# Side-chain recognition in a minibinder for phosphoglycerate mutase

The target was the 2,3-diphosphoglycerate-dependent phosphoglycerate mutase from Chloroflexota.

Target sequence: MLARVERRVTRLLLTRHGQTVANVEGRFCGHSETELTPLGREQARALGRRLAGTRIDACYTSDLGRAIATARLALGERGIAPVPRAELRERHYGAWELEREEDVRRRDPQRFAQMEAEDPAWQPPGGETTTMVRVRTFAALREIAAAHPGGTVLVVGHGTMLNCLVSMVLGMPETHVFRFDVRHCALFEVEERNGRLAVVRMNDAAHLDGLG

Starting binder sequence: MKETLKELAKELGVTEEEFLKAVRENMSEEQFENAVKLSEEKTIRKFLKVLVAGYYGIDYSKLKDSKFYN

This is the structural model for those sequences.
Amino acid sequence: MLARVERRVTRLLLTRHGQTVANVEGRFCGHSETELTPLGREQARALGRRLAGTRIDACYTSDLGRAIATARLALGERGIAPVPRAELRERHYGAWELEREEDVRRRDPQRFAQMEAEDPAWQPPGGETTTMVRVRTFAALREIAAAHPGGTVLVVGHGTMLNCLVSMVLGMPETHVFRFDVRHCALFEVEERNGRLAVVRMNDAAHLDGLG
Amino acid sequence: MKETLKELAKELGVTEEEFLKAVRENMSEEQFENAVKLSEEKTIRKFLKVLVAGYYGIDYSKLKDSKFYN
Repeated sequence: MLARVERRVTRLLLTRHGQTVANVEGRFCGHSETELTPLGREQARALGRRLAGTRIDACYTSDLGRAIATARLALGERGIAPVPRAELRERHYGAWELEREEDVRRRDPQRFAQMEAEDPAWQPPGGETTTMVRVRTFAALREIAAAHPGGTVLVVGHGTMLNCLVSMVLGMPETHVFRFDVRHCALFEVEERNGRLAVVRMNDAAHLDGLG
Repeated sequence: MKETLKELAKELGVTEEEFLKAVRENMSEEQFENAVKLSEEKTIRKFLKVLVAGYYGIDYSKLKDSKFYN
């Protein structure tokens, strides 16, 4: 029997950071820093409780403070140090960073309309296209999976980043990214086997019931 | 798409109403319409199945033809 079958399955547990001040204020944040709200911290702790019975061998985060803070709260006393990675950052929103959605809509209605229409060519001035986010986050996910064969890894990232990642794993064409509301601290799961990835769970928010 | 939604709801063991509720909670009407317009049927079926299963905590990996390693 010419077995190319590797029995090891790597589990990638992915999530979005908890709610931040920028989210509440309706601001694009991207690569800029913003802090978790009290609700954002509660969401991260709820994720931690959801994962209490789950083996976790390593944790990677975006290097942005909100992702690191979420990971620390979710991991609690496990003794696992998050490893920050710039490749897991949110979309860089360029000139739109920290501006209110309402203000940007008024100032640059054409690009705002492209964003709302989910135009794959959409790019904020000086920021990243959807393709750029897809390429870097998918490459990082593959690297993480390869570093932990047979392991279970927690990855804390961002909403657009997860939308793009899911699109890549599902094999969606580059011309389309399924835009859906990624809930703060919702659970996603991707399995890796023999260098190939499968989405097993997405946007699972059962542990967030009862939180505002 | 209506027949597709009926098939997917049955596959997941939920009602059509429950299926649509999960979709509306995760996507605006415009987002859903764009996804349907811009996607091949097998891609949108897989996306919706995984999305709705996640909403209700259904283990997607146990559904027939649910895993797709890419």

All structures and outcomes described here were predicted by computation, and none was measured in the laboratory.

## 1. I to L at position 44

In the starting design, the first template, I44 of the binder's fourth helix rested against target F178. With L in its place, predicted binding improved, and the mutant became the template. L44 only grazed F178, while binder F68 gained contact with target L170 and binder Y69 lost a backbone hydrogen bond to target R196. These shifts did not clearly explain the gain.

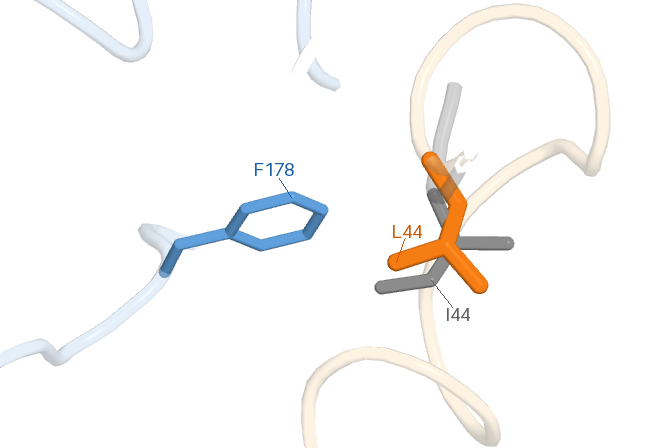
I to L at position 44 beside target F178, with the old side chain gray, the new one orange and target residues blue. Each close-up shows one of several predicted models, with close polar atoms joined by dashes; only those that persist from model to model count as bonds in the text.

## 2. L to Y at position 38

L38, in the binder's third helix, lay against target H176. When it came to Y at this position, predicted binding got much worse. No reliable bound arrangement emerged, so the cause was uncertain, although the larger ring may not have fitted.

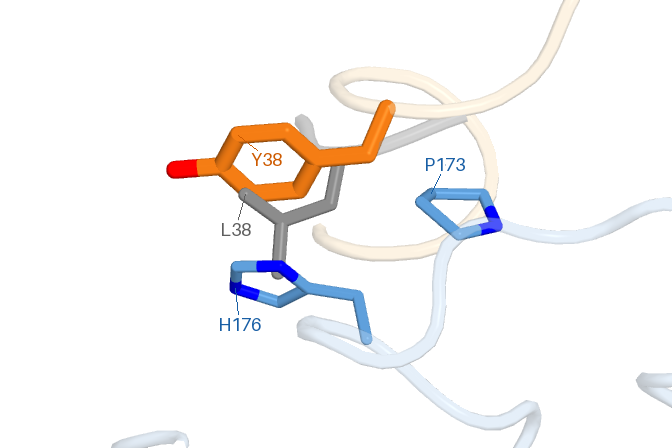
L to Y at position 38, with target P173 and H176.

## 3. V to L at position 50

V50, in the binder's fourth helix, touched target R201 and M202. The sequence containing L was predicted to bind far more tightly and became the template. L50 kept M202 and exchanged R201 for V199 and V200. Its extra reach probably let it bury more nonpolar surface against this target strand.

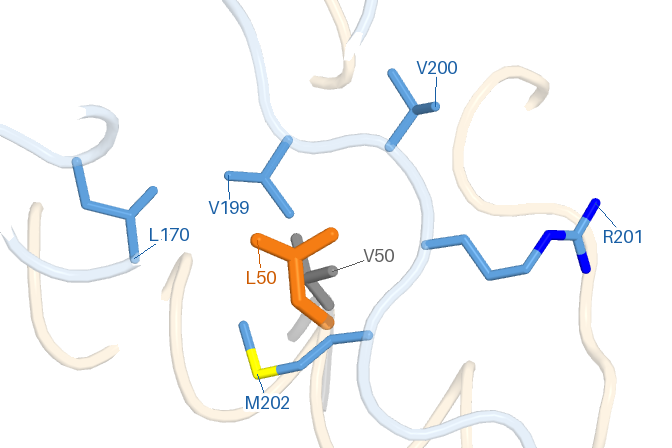
V to L at position 50, with target L170 and V199 through M202.

## 4. Y to E at position 69

Y69, in the binder's terminal loop, leaned on target R193 and R196. The expected effect of E was that binding became neither appreciably stronger nor weaker, and the template was retained. Despite its negative charge, E69 found no stable partner. Neighboring binder F68 picked up target R196 and L197, perhaps compensating.

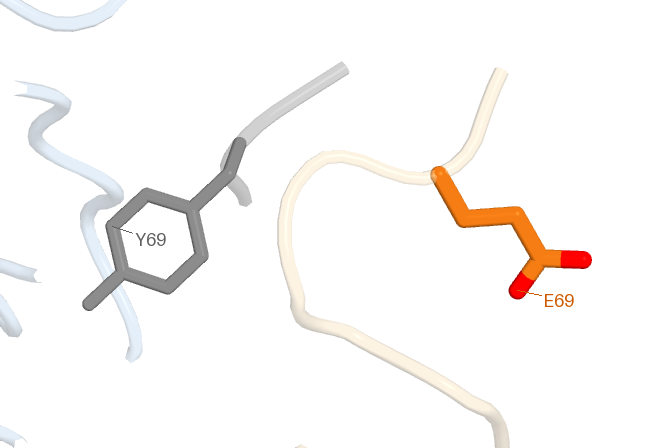
Y to E at position 69, with the binders superimposed and no target residue near enough to draw.

## 5. L to I at position 50

Binder L50 contacted target V199, V200 and M202. Relative to the template, modelled binding deteriorated with I. The new residue kept V199 and M202 but touched R201 instead of V200. Because the two side chains are isomers, shape was the likely cause: I branches next to the backbone, as did the original V.

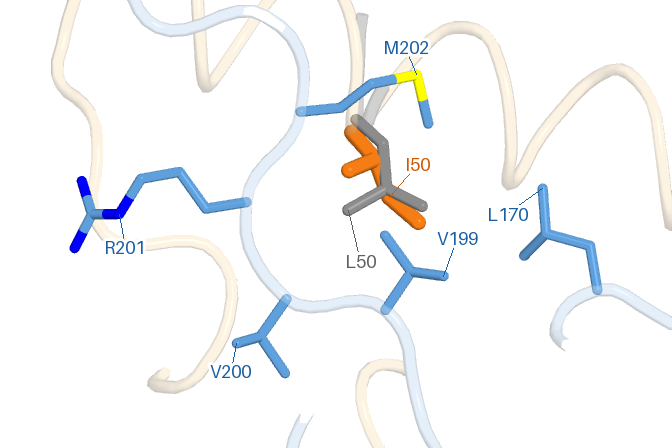
L to I at position 50, with target L170 and V199 through M202.

## 6. Q to W at position 31

Q31, in the binder's third helix, lay against target R179. As for W at this position, predicted binding got better, and the mutation was carried forward. W31 spanned R179, F180 and D181, suggesting that the broad indole ring covered more of this target loop. Binder T43 also traded target M172 for L170 and F178, and hydrogen-bonded to the L170 backbone.

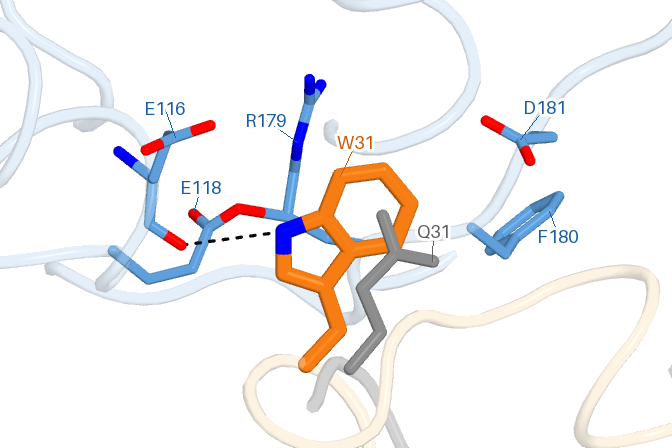
Q to W at position 31, with target E116, E118, R179, F180 and D181.

## 7. Y to F at position 69

In the new template, Y69 hydrogen-bonded to target E191 and touched R196, L197 and A198. The sequence containing F was predicted to bind about as tightly, so Y stayed. Lacking the hydroxyl group, F69 contacted only A198, and binder K67 lost both its salt bridge to E191 and its contact with target V200. These interactions apparently contributed little.

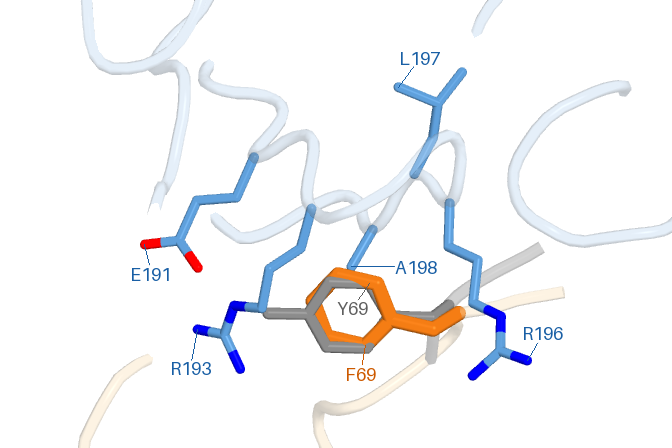
Y to F at position 69, with target E191, R193 and R196 through A198.

## 8. Y to Q at position 69

This mutation replaced the ring that linked binder Y69 to target E191 and R196 through A198 with a flexible amide. The likely effect of Q on predicted binding was negligible, and the template stood. Q69 held no lasting contact, binder K67 left target V200, and binder N70 lost its hydrogen bond to the target V169 backbone. Even the ring seemed dispensable.

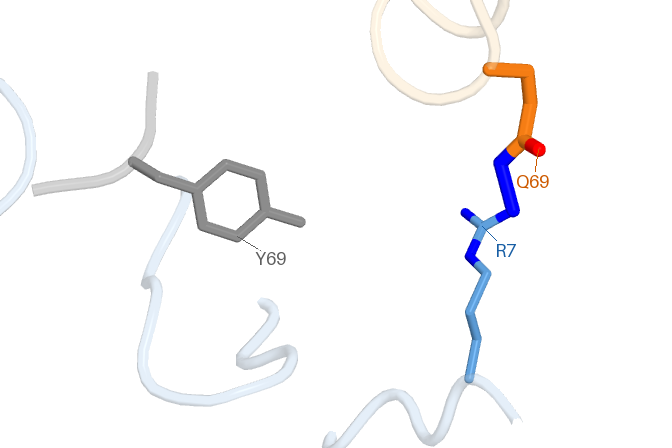
Y to Q at position 69, with the binders superimposed and target R7 shown.

## 9. L to P at position 38

L38 still supplied a binder contact with target H176. With P there, computed binding deteriorated relative to the template. P38 made no persistent contact, and its surroundings rearranged: binder N34 and K37 took up H176, while S39 lost target F178 and T43 lost target L170. Proline lacks a backbone NH and may have distorted the helix.

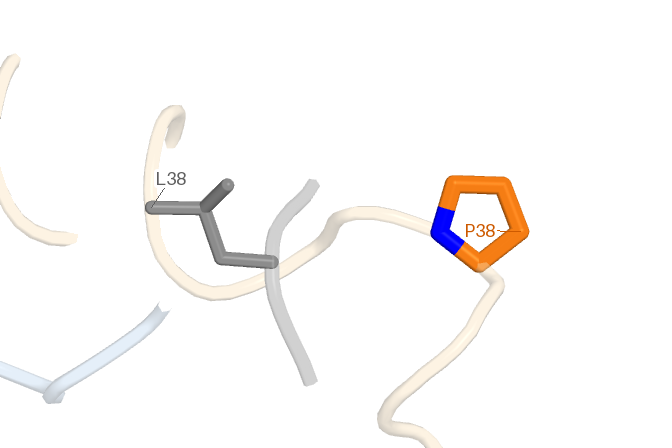
L to P at position 38, with the binders superimposed and no target residue near enough to draw.

## 10. N to W at position 26

N26, in the binder's second helix, hydrogen-bonded to target N203 and made a backbone-to-backbone hydrogen bond with target D181. For W, predicted binding stayed roughly where it was, and the mutation was not kept. W26 preserved the backbone bond and lay against target R183 and N203. New packing may have offset the lost polar interaction.

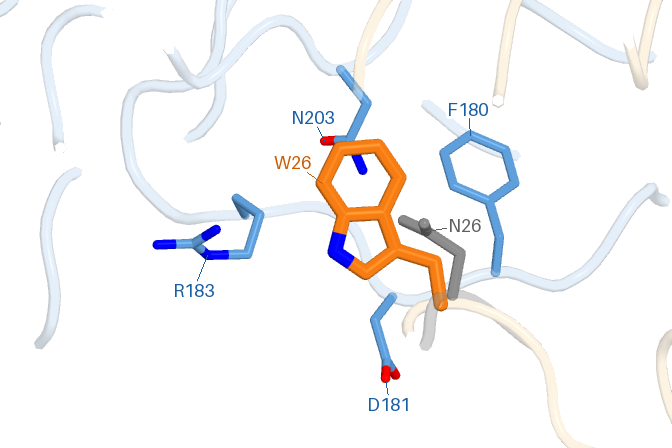
N to W at position 26, with target F180, D181, R183 and N203.

## 11. F to L at position 47

F47, in the binder's fourth helix, sat among target L170, F178, F180 and M202. The sequence containing L was predicted to bind much more loosely. L47 no longer reached F180, and binder T43 lost its hydrogen bond to L170 while L50 lost its contact there. The smaller side chain probably underfilled a hydrophobic pocket suited to an aromatic ring.

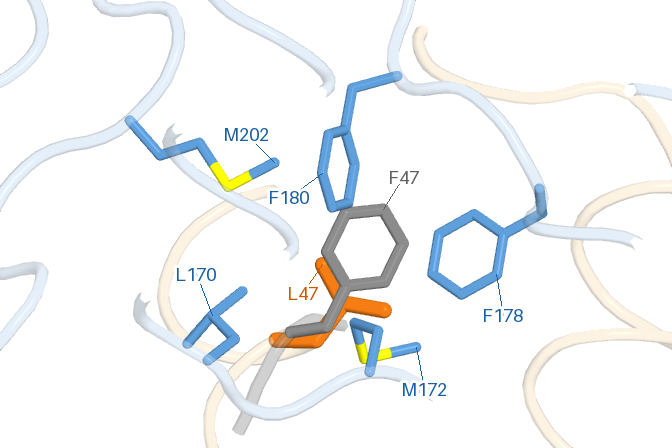
F to L at position 47, with target L170, M172, F178, F180 and M202.

## 12. G to I at position 54

G54, in the same binder helix, only brushed target M202 through A205. The expected effect of I was that binding became far weaker. The mutant could not be placed on the target with confidence. Glycine may have permitted a close approach that a branched side chain blocked.

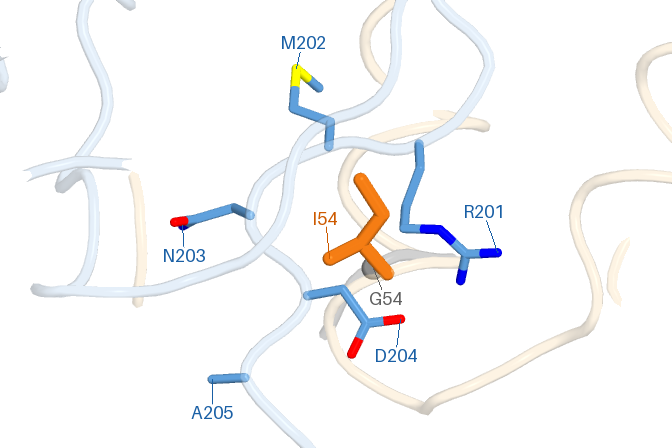
G to I at position 54, overlaid on the template complex, with target R201 through A205.

## 13. L to F at position 50

By now, binder L50 touched target L170 as well as V199, V200 and M202. Against the template, modelled binding deteriorated with F. The ring contacted the same residues, but binder K67 and N70 lost interactions with target V200 and V169, and binder E30 came near the like-charged target E116. The extra bulk possibly nudged the binder out of its preferred position.

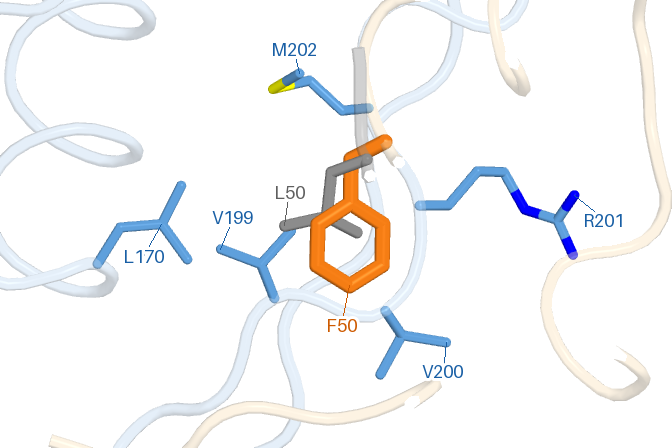
L to F at position 50, with target L170 and V199 through M202.

## 14. F to R at position 47

Binder F47 occupied the pocket lined by target L170, F178, F180 and M202. When it came to R, predicted binding got far worse. No dependable complex was obtained. The likely cost was that of burying a charged group among nonpolar side chains, together with losing the ring that fitted them.

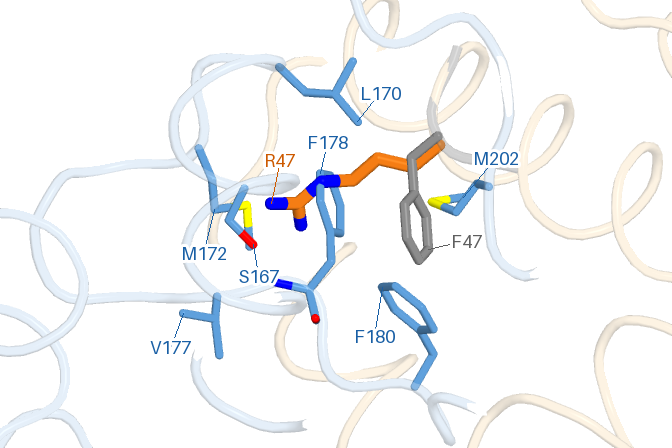
F to R at position 47, overlaid on the template complex, with target L170, M172, F178, F180 and M202.

## 15. Y to H at position 69

Binder Y69, bonded to target E191 and resting on R196 through A198, was exchanged for a smaller, polar ring. The sequence containing H was predicted to bind with essentially unchanged tightness, and Y remained. H69 merely skimmed R196, and binder K67 lost target V200. As with E, F and Q, the result suggested a peripheral, tolerant position.

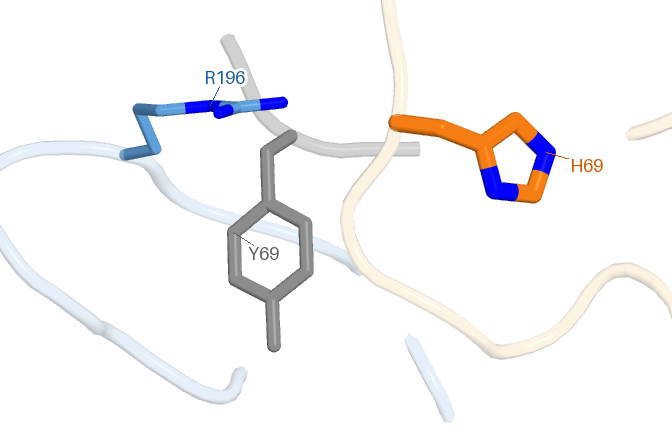
Y to H at position 69, with the binders superimposed and target R196 shown.

## 16. A to R at position 35

A35, in the binder's third helix, lay against target F178. The predicted effect of R was much weaker binding. R35 kept F178 and added a hydrogen bond to the target V177 backbone, but binder W31 lost target F180 and D181, and binder T43 lost F178. The long side chain probably disrupted more packing than its new bond repaid.

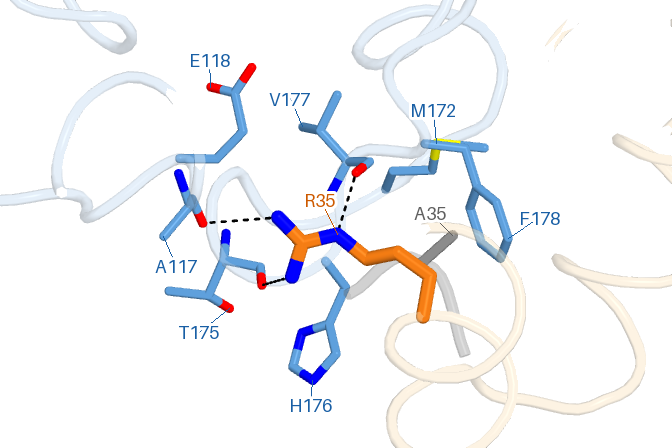
A to R at position 35, with target A117, E118, M172 and T175 through F178.

## The resulting design

The best design carried I to L at position 44, V to L at position 50 and Q to W at position 31. It was predicted to bind far better than the starting design, through a confidently modelled interface.

Final binder sequence: MKETLKELAKELGVTEEEFLKAVRENMSEEWFENAVKLSEEKTLRKFLKLLVAGYYGIDYSKLKDSKFYN

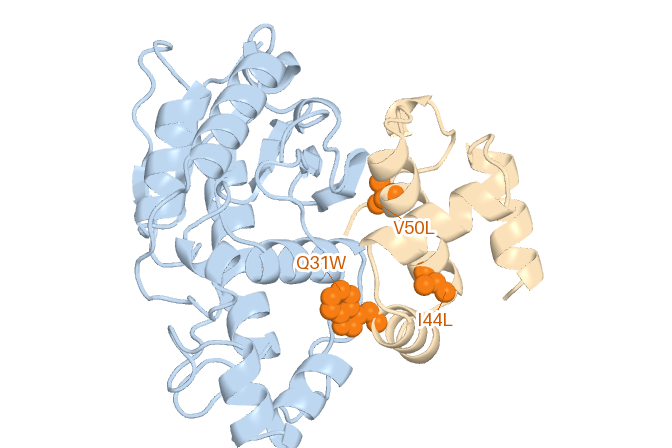
The final complex, with the target pale blue, the binder pale orange and the mutated side chains as orange spheres.

## What the target wants from a binder

The predictions favored close, mostly nonpolar packing by the binder's third and fourth helices on target L170, F178, F180 and V199 through M202. Binder position 47 called for aromatic F, with neither L nor charged R an adequate substitute. Position 50 preferred L to the β-branched V and I and to the larger F. At position 31, broad W served better than Q across target R179 through D181. L was also preferred to I at position 44, for reasons the contacts left unclear.

The models argued against bulk at binder A35 and G54, although only one replacement was tried at each, and against Y or P in place of L38 beside target H176. Position 26 accepted W and position 69 accepted every substitution tried, without predicted gain. Overall, the predictions rewarded a well-fitted hydrophobic center more than individual hydrogen bonds or salt bridges at the rim.